# Designing a nanobody against a CoA-binding domain protein

A loop tryptophan is the landmark of this site on a CoA-binding domain-containing protein from Desulfovibrionales. Around it lie further loops, a stretch of β-strand and a helix bearing an aspartate. The binder is a nanobody.

Target sequence: MIFDESMREALVEAKVIAIIGAKDKAGQPVNMVGTYLIDQGYTVIPVHPIRQNVWGLTTYKSIADIPVHVDIVNVFRASQYCSAHADEVLALKHKPKMFWMQSGIRSQEAGEKLAANGIAVVENKCIMVEHSRLGLENK

Starting binder: DVQLVESGGGVVQPGGSLRLSCVASGYIFRINVMGWYRQAPGKEREKVAHIQRTGFATYADSAKGRFTISRDESKNTVYLQMNSLRPEDTAAYYCRAYFASLSRNYWGQGTLVTVSS

This is the structural model for those sequences.
Amino acid sequence: MIFDESMREALVEAKVIAIIGAKDKAGQPVNMVGTYLIDQGYTVIPVHPIRQNVWGLTTYKSIADIPVHVDIVNVFRASQYCSAHADEVLALKHKPKMFWMQSGIRSQEAGEKLAANGIAVVENKCIMVEHSRLGLENK
Amino acid sequence: DVQLVESGGGVVQPGGSLRLSCVASGYIFRINVMGWYRQAPGKEREKVAHIQRTGFATYADSAKGRFTISRDESKNTVYLQMNSLRPEDTAAYYCRAYFASLSRNYWGQGTLVTVSS
């Protein structure tokens, strides 16, 4: 369980958010969340093994290819893939402070190994919804 | 509506430099991403560089190390400093502005860059 104050602090301090499973197709939740985060002033970095130019941005095949420090890794991948993405995070030279699994996405295995390495884990929550609920929206 | 006007194109010798500018005007609240694309005769339009409002810039492989993108938020302007120009950089260069809140792109009319001896 993550407390609101810890979540709020992470969202306030974060500058760079990587979105795994990024797609810019209208009507998809990841598009809604991604465009929200871009509009709220985060540097958003799309990650997808196949897609390119998501939101007109350079789209990386893996978080390992991102040339800057990432503060939050936001995951829009089925729960079964989250443990592998946790391994990718743990292999980074400079680890993010938070690994965020979106609504309907949970992985005990990913959560346990990330937490054992000091990385905060959020599961089954929408980062857009929590950001708004915590009063963090730019006006 | 939003208008993008590019300038700074011209004719230059190989190894030379040019600085492109793109000014956005009209009904503007927040431009989340600005960028440069180019299209050589008979070829598809390709991305050269883009920069997020946060200052994070990315480059096509062909531009890395030679081109630098920057933006001035107070002037709604994006720049492309092009150094060590080669004949294969010859193209029409187009400015792009992306508004995330609208999921909408705007394009300029283009400025011609010719690199020849």

Residues are numbered sequentially along each chain, not by an antibody scheme. All structures and binding effects here are model predictions, so experiments might show otherwise. Each step is compared with the parent, the best design up to that point.

## 1. Phe56→Ser/Ser103→Glu

If the binder is given Phe56→Ser/Ser103→Glu, it is predicted to bind far worse. In the parent, Phe56 of CDR2 lies against the target's Thr43, Ile45 and Val68, while Ser103 of CDR3 only grazes target Thr35. The variant cannot be placed reliably on the target. Losing the ring is a plausible cause, but this step cannot separate the two edits. Neither is kept.

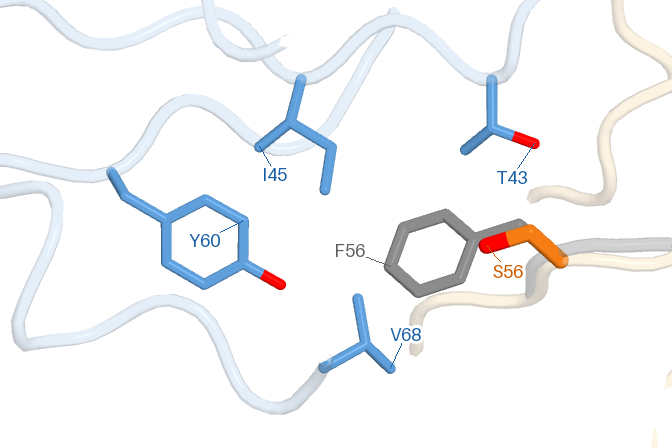
Phe56→Ser, with the variant laid onto the parent's pose near target Thr43, Ile45, Tyr60 and Val68; the old side chain is gray, the new one orange and the target blue. In every panel, a dashed line is a polar contact in that particular model; the text goes by what most predictions agree on, which may be fewer bonds.

## 2. Arg30→Leu

For Arg30→Leu, the predicted call is worse. Arg30 in CDR1 forms a salt bridge with Asp39 on the target's helix. Leucine, shorter and uncharged, finds no lasting partner, which suggests that the charge pairing is useful. Arginine stays.

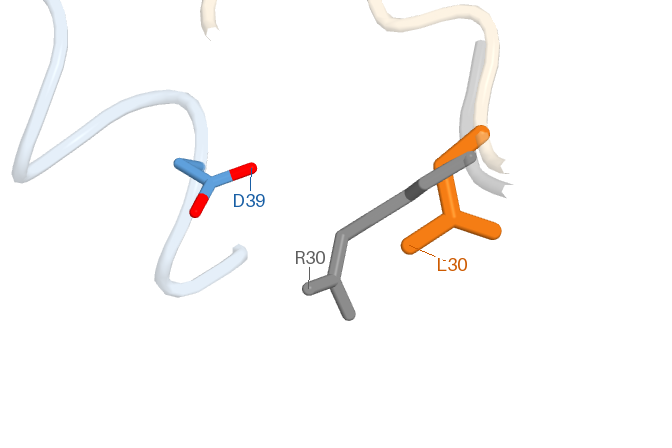
Arg30→Leu beside target Asp39.

## 3. Phe99→Leu/Ser103→Thr

What the Phe99→Leu/Ser103→Thr variant does to predicted binding is improve it. Both positions are in CDR3. Residue 99 makes no sustained target contact before or after. Where Ser103 only brushed target Thr35, threonine rests against it, and the binder's Ala100 gains contact with target Asp39. Threonine's extra methyl may help seat the loop on the helix, though either edit could be responsible. Both enter the new parent.

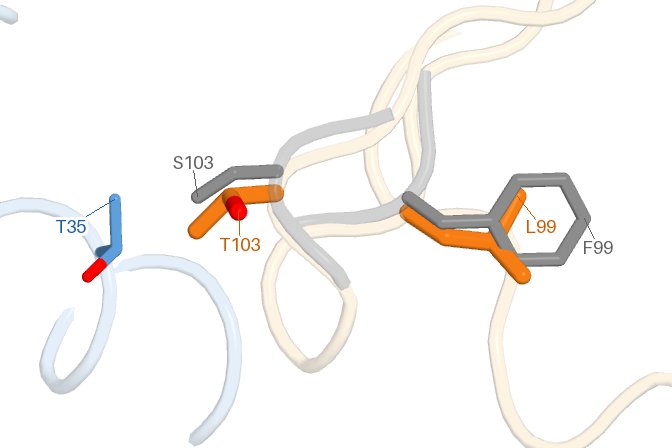
Phe99→Leu/Ser103→Thr, with target Thr35.

## 4. Phe56→Leu

Phe56→Leu, within CDR2, strongly disfavors binding in the prediction. Leucine still meets target Thr43 and Ile45, but no longer Val68. Hydrophobicity alone is apparently insufficient, and the patch may need the reach and flat face of a ring. The parent is unchanged.

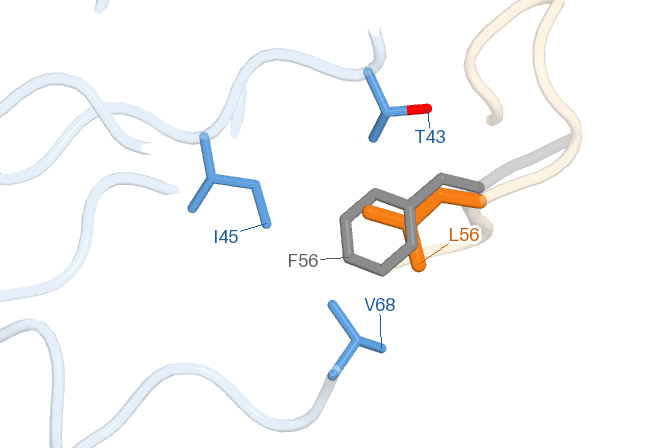
Phe56→Leu among target Thr43, Ile45 and Val68.

## 5. Phe56→Ile

On the matter of Phe56→Ile, predicted binding suffers badly. The ring's contacts with target Thr43, Ile45 and Val68 give way to a complex too uncertain to interpret. Isoleucine branches close to the backbone and, like leucine, probably cannot cover the same surface. Phenylalanine stays.

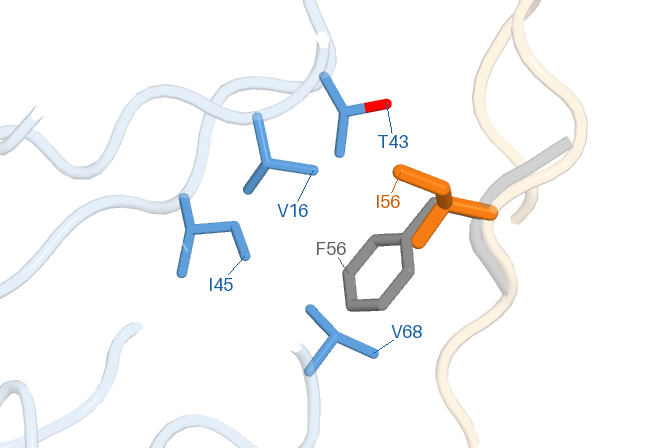
Phe56→Ile, with the variant laid onto the parent's pose near target Val16, Thr43, Ile45 and Val68.

## 6. Arg96→Leu

Given Arg96→Leu, the binder is expected to bind much more weakly. Arg96 in CDR3 hydrogen-bonds to the backbone of target Trp55 and Gly56 and leans on that glycine. With leucine, no dependable binding arrangement emerges. Exposed backbone carbonyls welcome a long hydrogen-bond donor, a role leucine cannot fill, and that likely explains the loss. The edit is dropped.

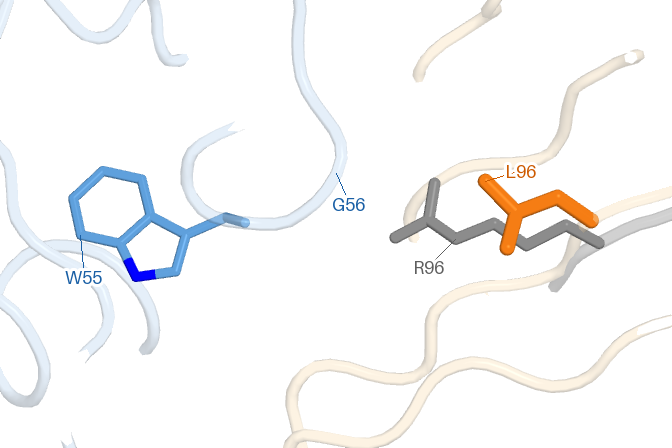
Arg96→Leu beside target Trp55 and Gly56.

## 7. Asn32→Arg

The computed call on Asn32→Arg is far worse. Asn32 in CDR1 sits against target Ile38 and hydrogen-bonds to its backbone. Although target Asp39 is nearby, the arginine variant has no well-defined position on the target. The spot may suit a compact polar group and leave little room for a long one. Asparagine stays.

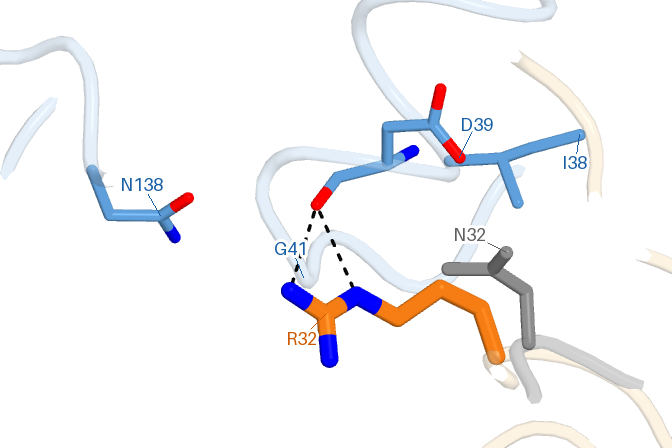
Asn32→Arg near target Ile38, Asp39, Gly41 and Asn138.

## 8. Asn32→His/Ser101→Tyr

What Asn32→His/Ser101→Tyr does to modelled binding is reduce it sharply. His32 touches target Ile38 and Asp39 and hydrogen-bonds to the aspartate, giving up asparagine's bond to the Ile38 backbone. In CDR3, Tyr101 only skims target Asp39, as serine did, and Thr103 loses target Thr35. Added bulk may unsettle the fit along the helix, but the blame cannot be assigned to either edit. Both are discarded.

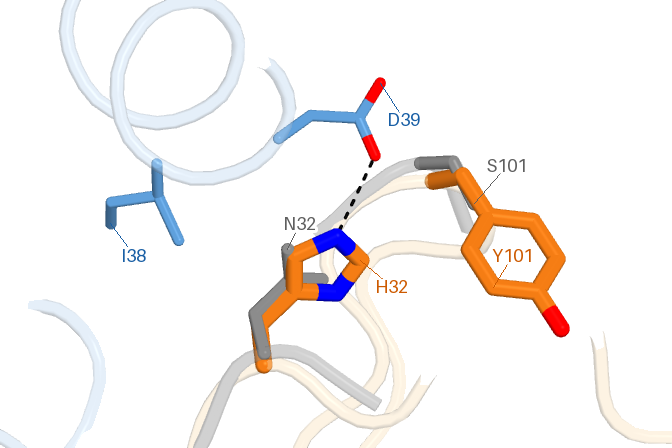
Asn32→His/Ser101→Tyr beside target Ile38 and Asp39.

## 9. Tyr98→Leu

Tyr98→Leu, within CDR3, is predicted to disfavor binding heavily. In this parent, tyrosine only lightly touches target Thr35 and Trp55; leucine is similarly marginal against Trp55 and Gly56.

The larger changes are elsewhere. The binder's Asn32 trades its hydrogen bond to the target's Ile38 backbone for one to Asp39. The binder also loses the bonds from His50 to target Thr58 and from Arg96 to the target's Trp55 backbone. Tyrosine may therefore help hold its neighbors in position, and it is retained.

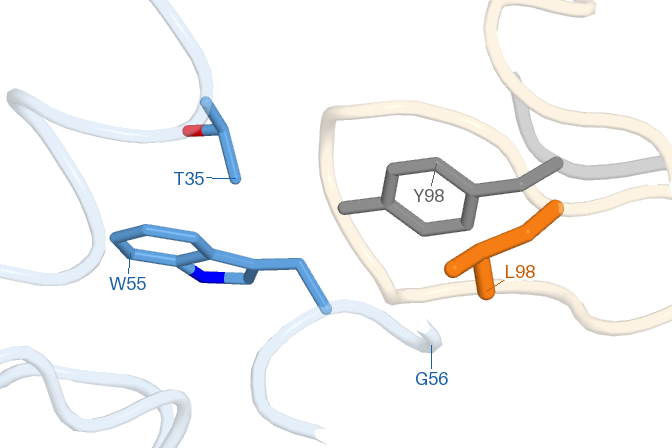
Tyr98→Leu near target Thr35, Trp55 and Gly56.

## 10. Gln52→Glu

With Gln52→Glu, computed binding suffers. Gln52 in CDR2 lies against target Thr43 and Leu57 and hydrogen-bonds to the backbone of Val44. The variant adopts a different pose, with glutamate touching target Leu57 and Thr58 and bonding to the latter's backbone and side chain. Glutamate has glutamine's shape but lacks its amide donor, so it probably cannot keep the Val44 link. The parent stands.

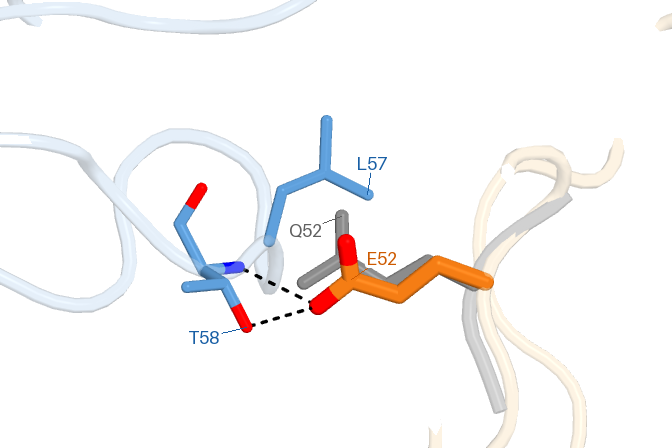
Gln52→Glu, with the old binder laid onto the new pose beside target Leu57 and Thr58.

## 11. Phe29→Ser

If the binder carries Phe29→Ser, it is expected to bind better. Neither side chain at this CDR1 position engages the target consistently, so direct contacts do not explain the gain. Next door, however, Arg30 adds a hydrogen bond to the backbone of target Asp39, perhaps because the loop can settle differently without the ring. This variant becomes the parent.

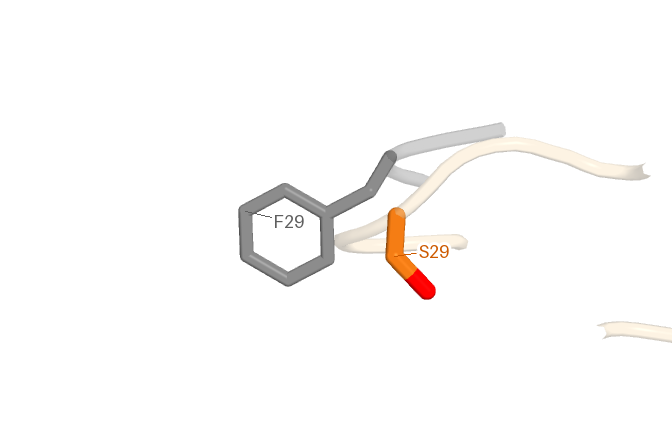
Phe29→Ser, with no target residue close enough to draw.

## 12. Phe56→Asn

For Phe56→Asn, the predicted call is much worse. Asparagine keeps target Thr43 but loses Ile45 and Val68. Hydrogen bonds also disappear between binder Thr58 and target Thr58, and between binder Arg96 and the target's Gly56 backbone. Like the other replacements here, asparagine seems too small for the patch, and its polarity is a further mismatch. It is not kept.

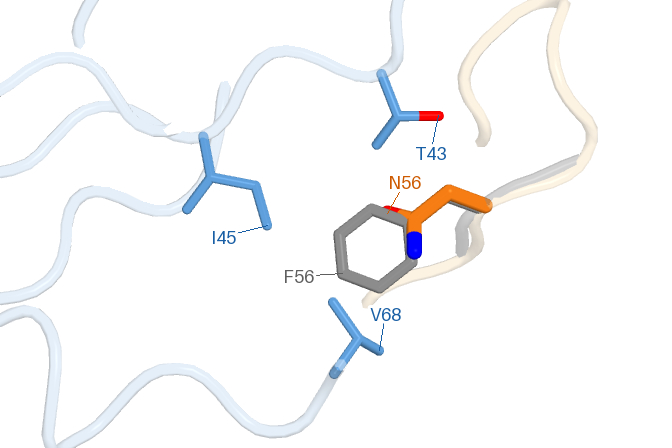
Phe56→Asn among target Thr43, Ile45 and Val68.

## 13. Arg96→Ile/Tyr98→Arg

What Arg96→Ile/Tyr98→Arg does to predicted binding is lower it greatly. Ile96 gives up arginine's hold on target Trp55 and Gly56. Arg98 lies against both, where tyrosine now met only Trp55, and forms a salt bridge with target Asp24.

The binder's Arg53 gains a bond to the target's Asp39 backbone, but Arg30 loses its own. Binder Asn32 also loses its bond to the target's Ile38 backbone, and binder Thr103 leaves target Thr35. The new salt bridge apparently cannot compensate. The edits' separate effects are unknown, and neither is kept.

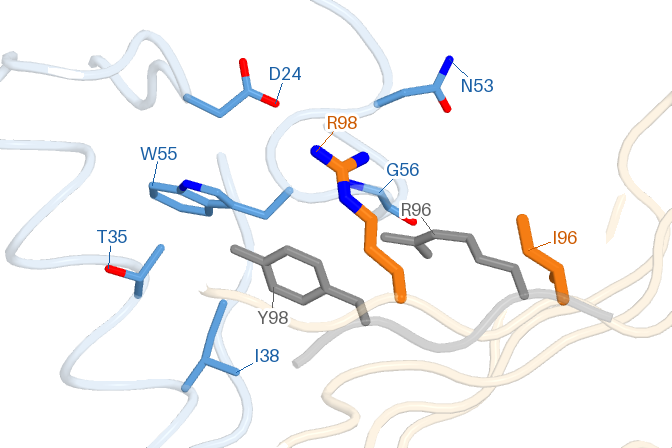
Arg96→Ile/Tyr98→Arg near target Asp24, Thr35, Ile38, Asn53, Trp55 and Gly56.

## 14. His50→Val

His50→Val, within CDR2, favors binding in the prediction. Histidine rested on target Leu57 and hydrogen-bonded to the backbone and side chain of target Thr58. Valine only brushes target Gly56 and Leu57, and the binder's Arg96 loses its bond to the Gly56 backbone. These contacts do not account for the improvement. One possibility is that burying a polar imidazole costs more than its bonds repay. Valine is carried forward.

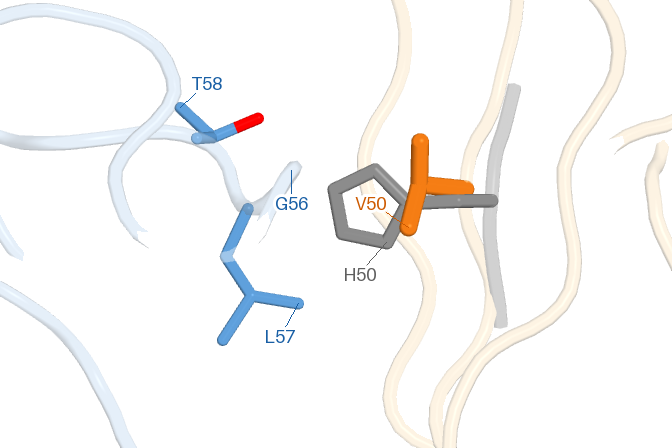
His50→Val beside target Gly56, Leu57 and Thr58.

## 15. Thr54→Tyr

As for Thr54→Tyr, modelled binding suffers severely. Thr54 in CDR2 nestles against target Thr43 and hydrogen-bonds to it. Tyrosine loses both interactions and touches target Gly41 instead. Its hydroxyl sits at the far end of a ring, probably too distant for this close pairing. Threonine stays.

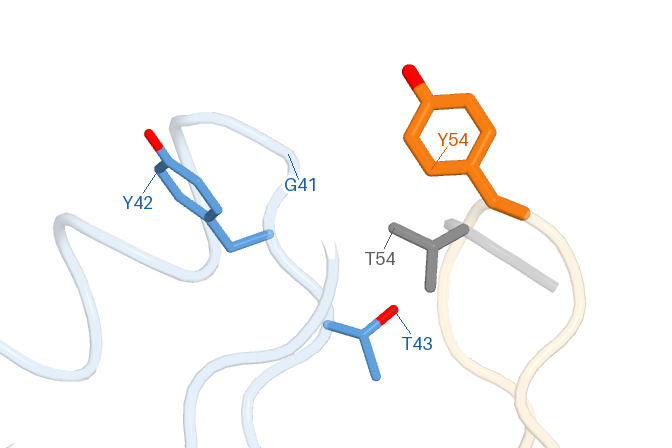
Thr54→Tyr near target Gly41, Tyr42 and Thr43.

## The resulting design

The best design, from step 14, carries Phe29→Ser/His50→Val/Phe99→Leu/Ser103→Thr. It is predicted to bind far better than the starting nanobody, and its interface is modelled with confidence.

Final binder: DVQLVESGGGVVQPGGSLRLSCVASGYISRINVMGWYRQAPGKEREKVAVIQRTGFATYADSAKGRFTISRDESKNTVYLQMNSLRPEDTAAYYCRAYLASLTRNYWGQGTLVTVSS

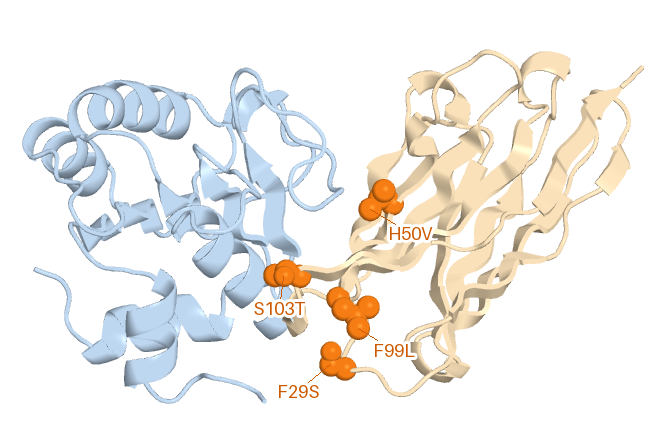
The whole final complex, with the target pale blue, the binder pale orange and side chains that differ from the start as orange spheres.

## What this target wants

Over the target's Thr43, Ile45 and Val68, the predictions favor phenylalanine at binder position 56; avoid smaller side chains, even hydrophobic ones. Nearby, they favor the binder's small Thr54 bonding to target Thr43, and its neutral Gln52 bonding to the target's Val44 backbone. Avoid bulk at the former and an acid at the latter.

Along the target's helix, they favor a positive charge at binder position 30 for Asp39 and a compact amide at 32 for the Ile38 backbone. The binder's Ala100 and Thr103 also fit here, though Thr103 was tried only together with Leu99.

At the target's Trp55 loop, they favor arginine at binder position 96 to bond with the backbone and tyrosine at 98 beside the tryptophan. Avoid aliphatic replacements at either. The binder's Val33, Lys47 and Thr58 meet target Leu57, Asn53 and Thr58 respectively, but remain untested.

Finally, the predictions favor smaller side chains at binder positions 29 and 50, serine and valine, although neither makes much contact. An added hydrogen bond or salt bridge does not by itself promise stronger predicted binding, especially when it comes at the cost of the anchors above.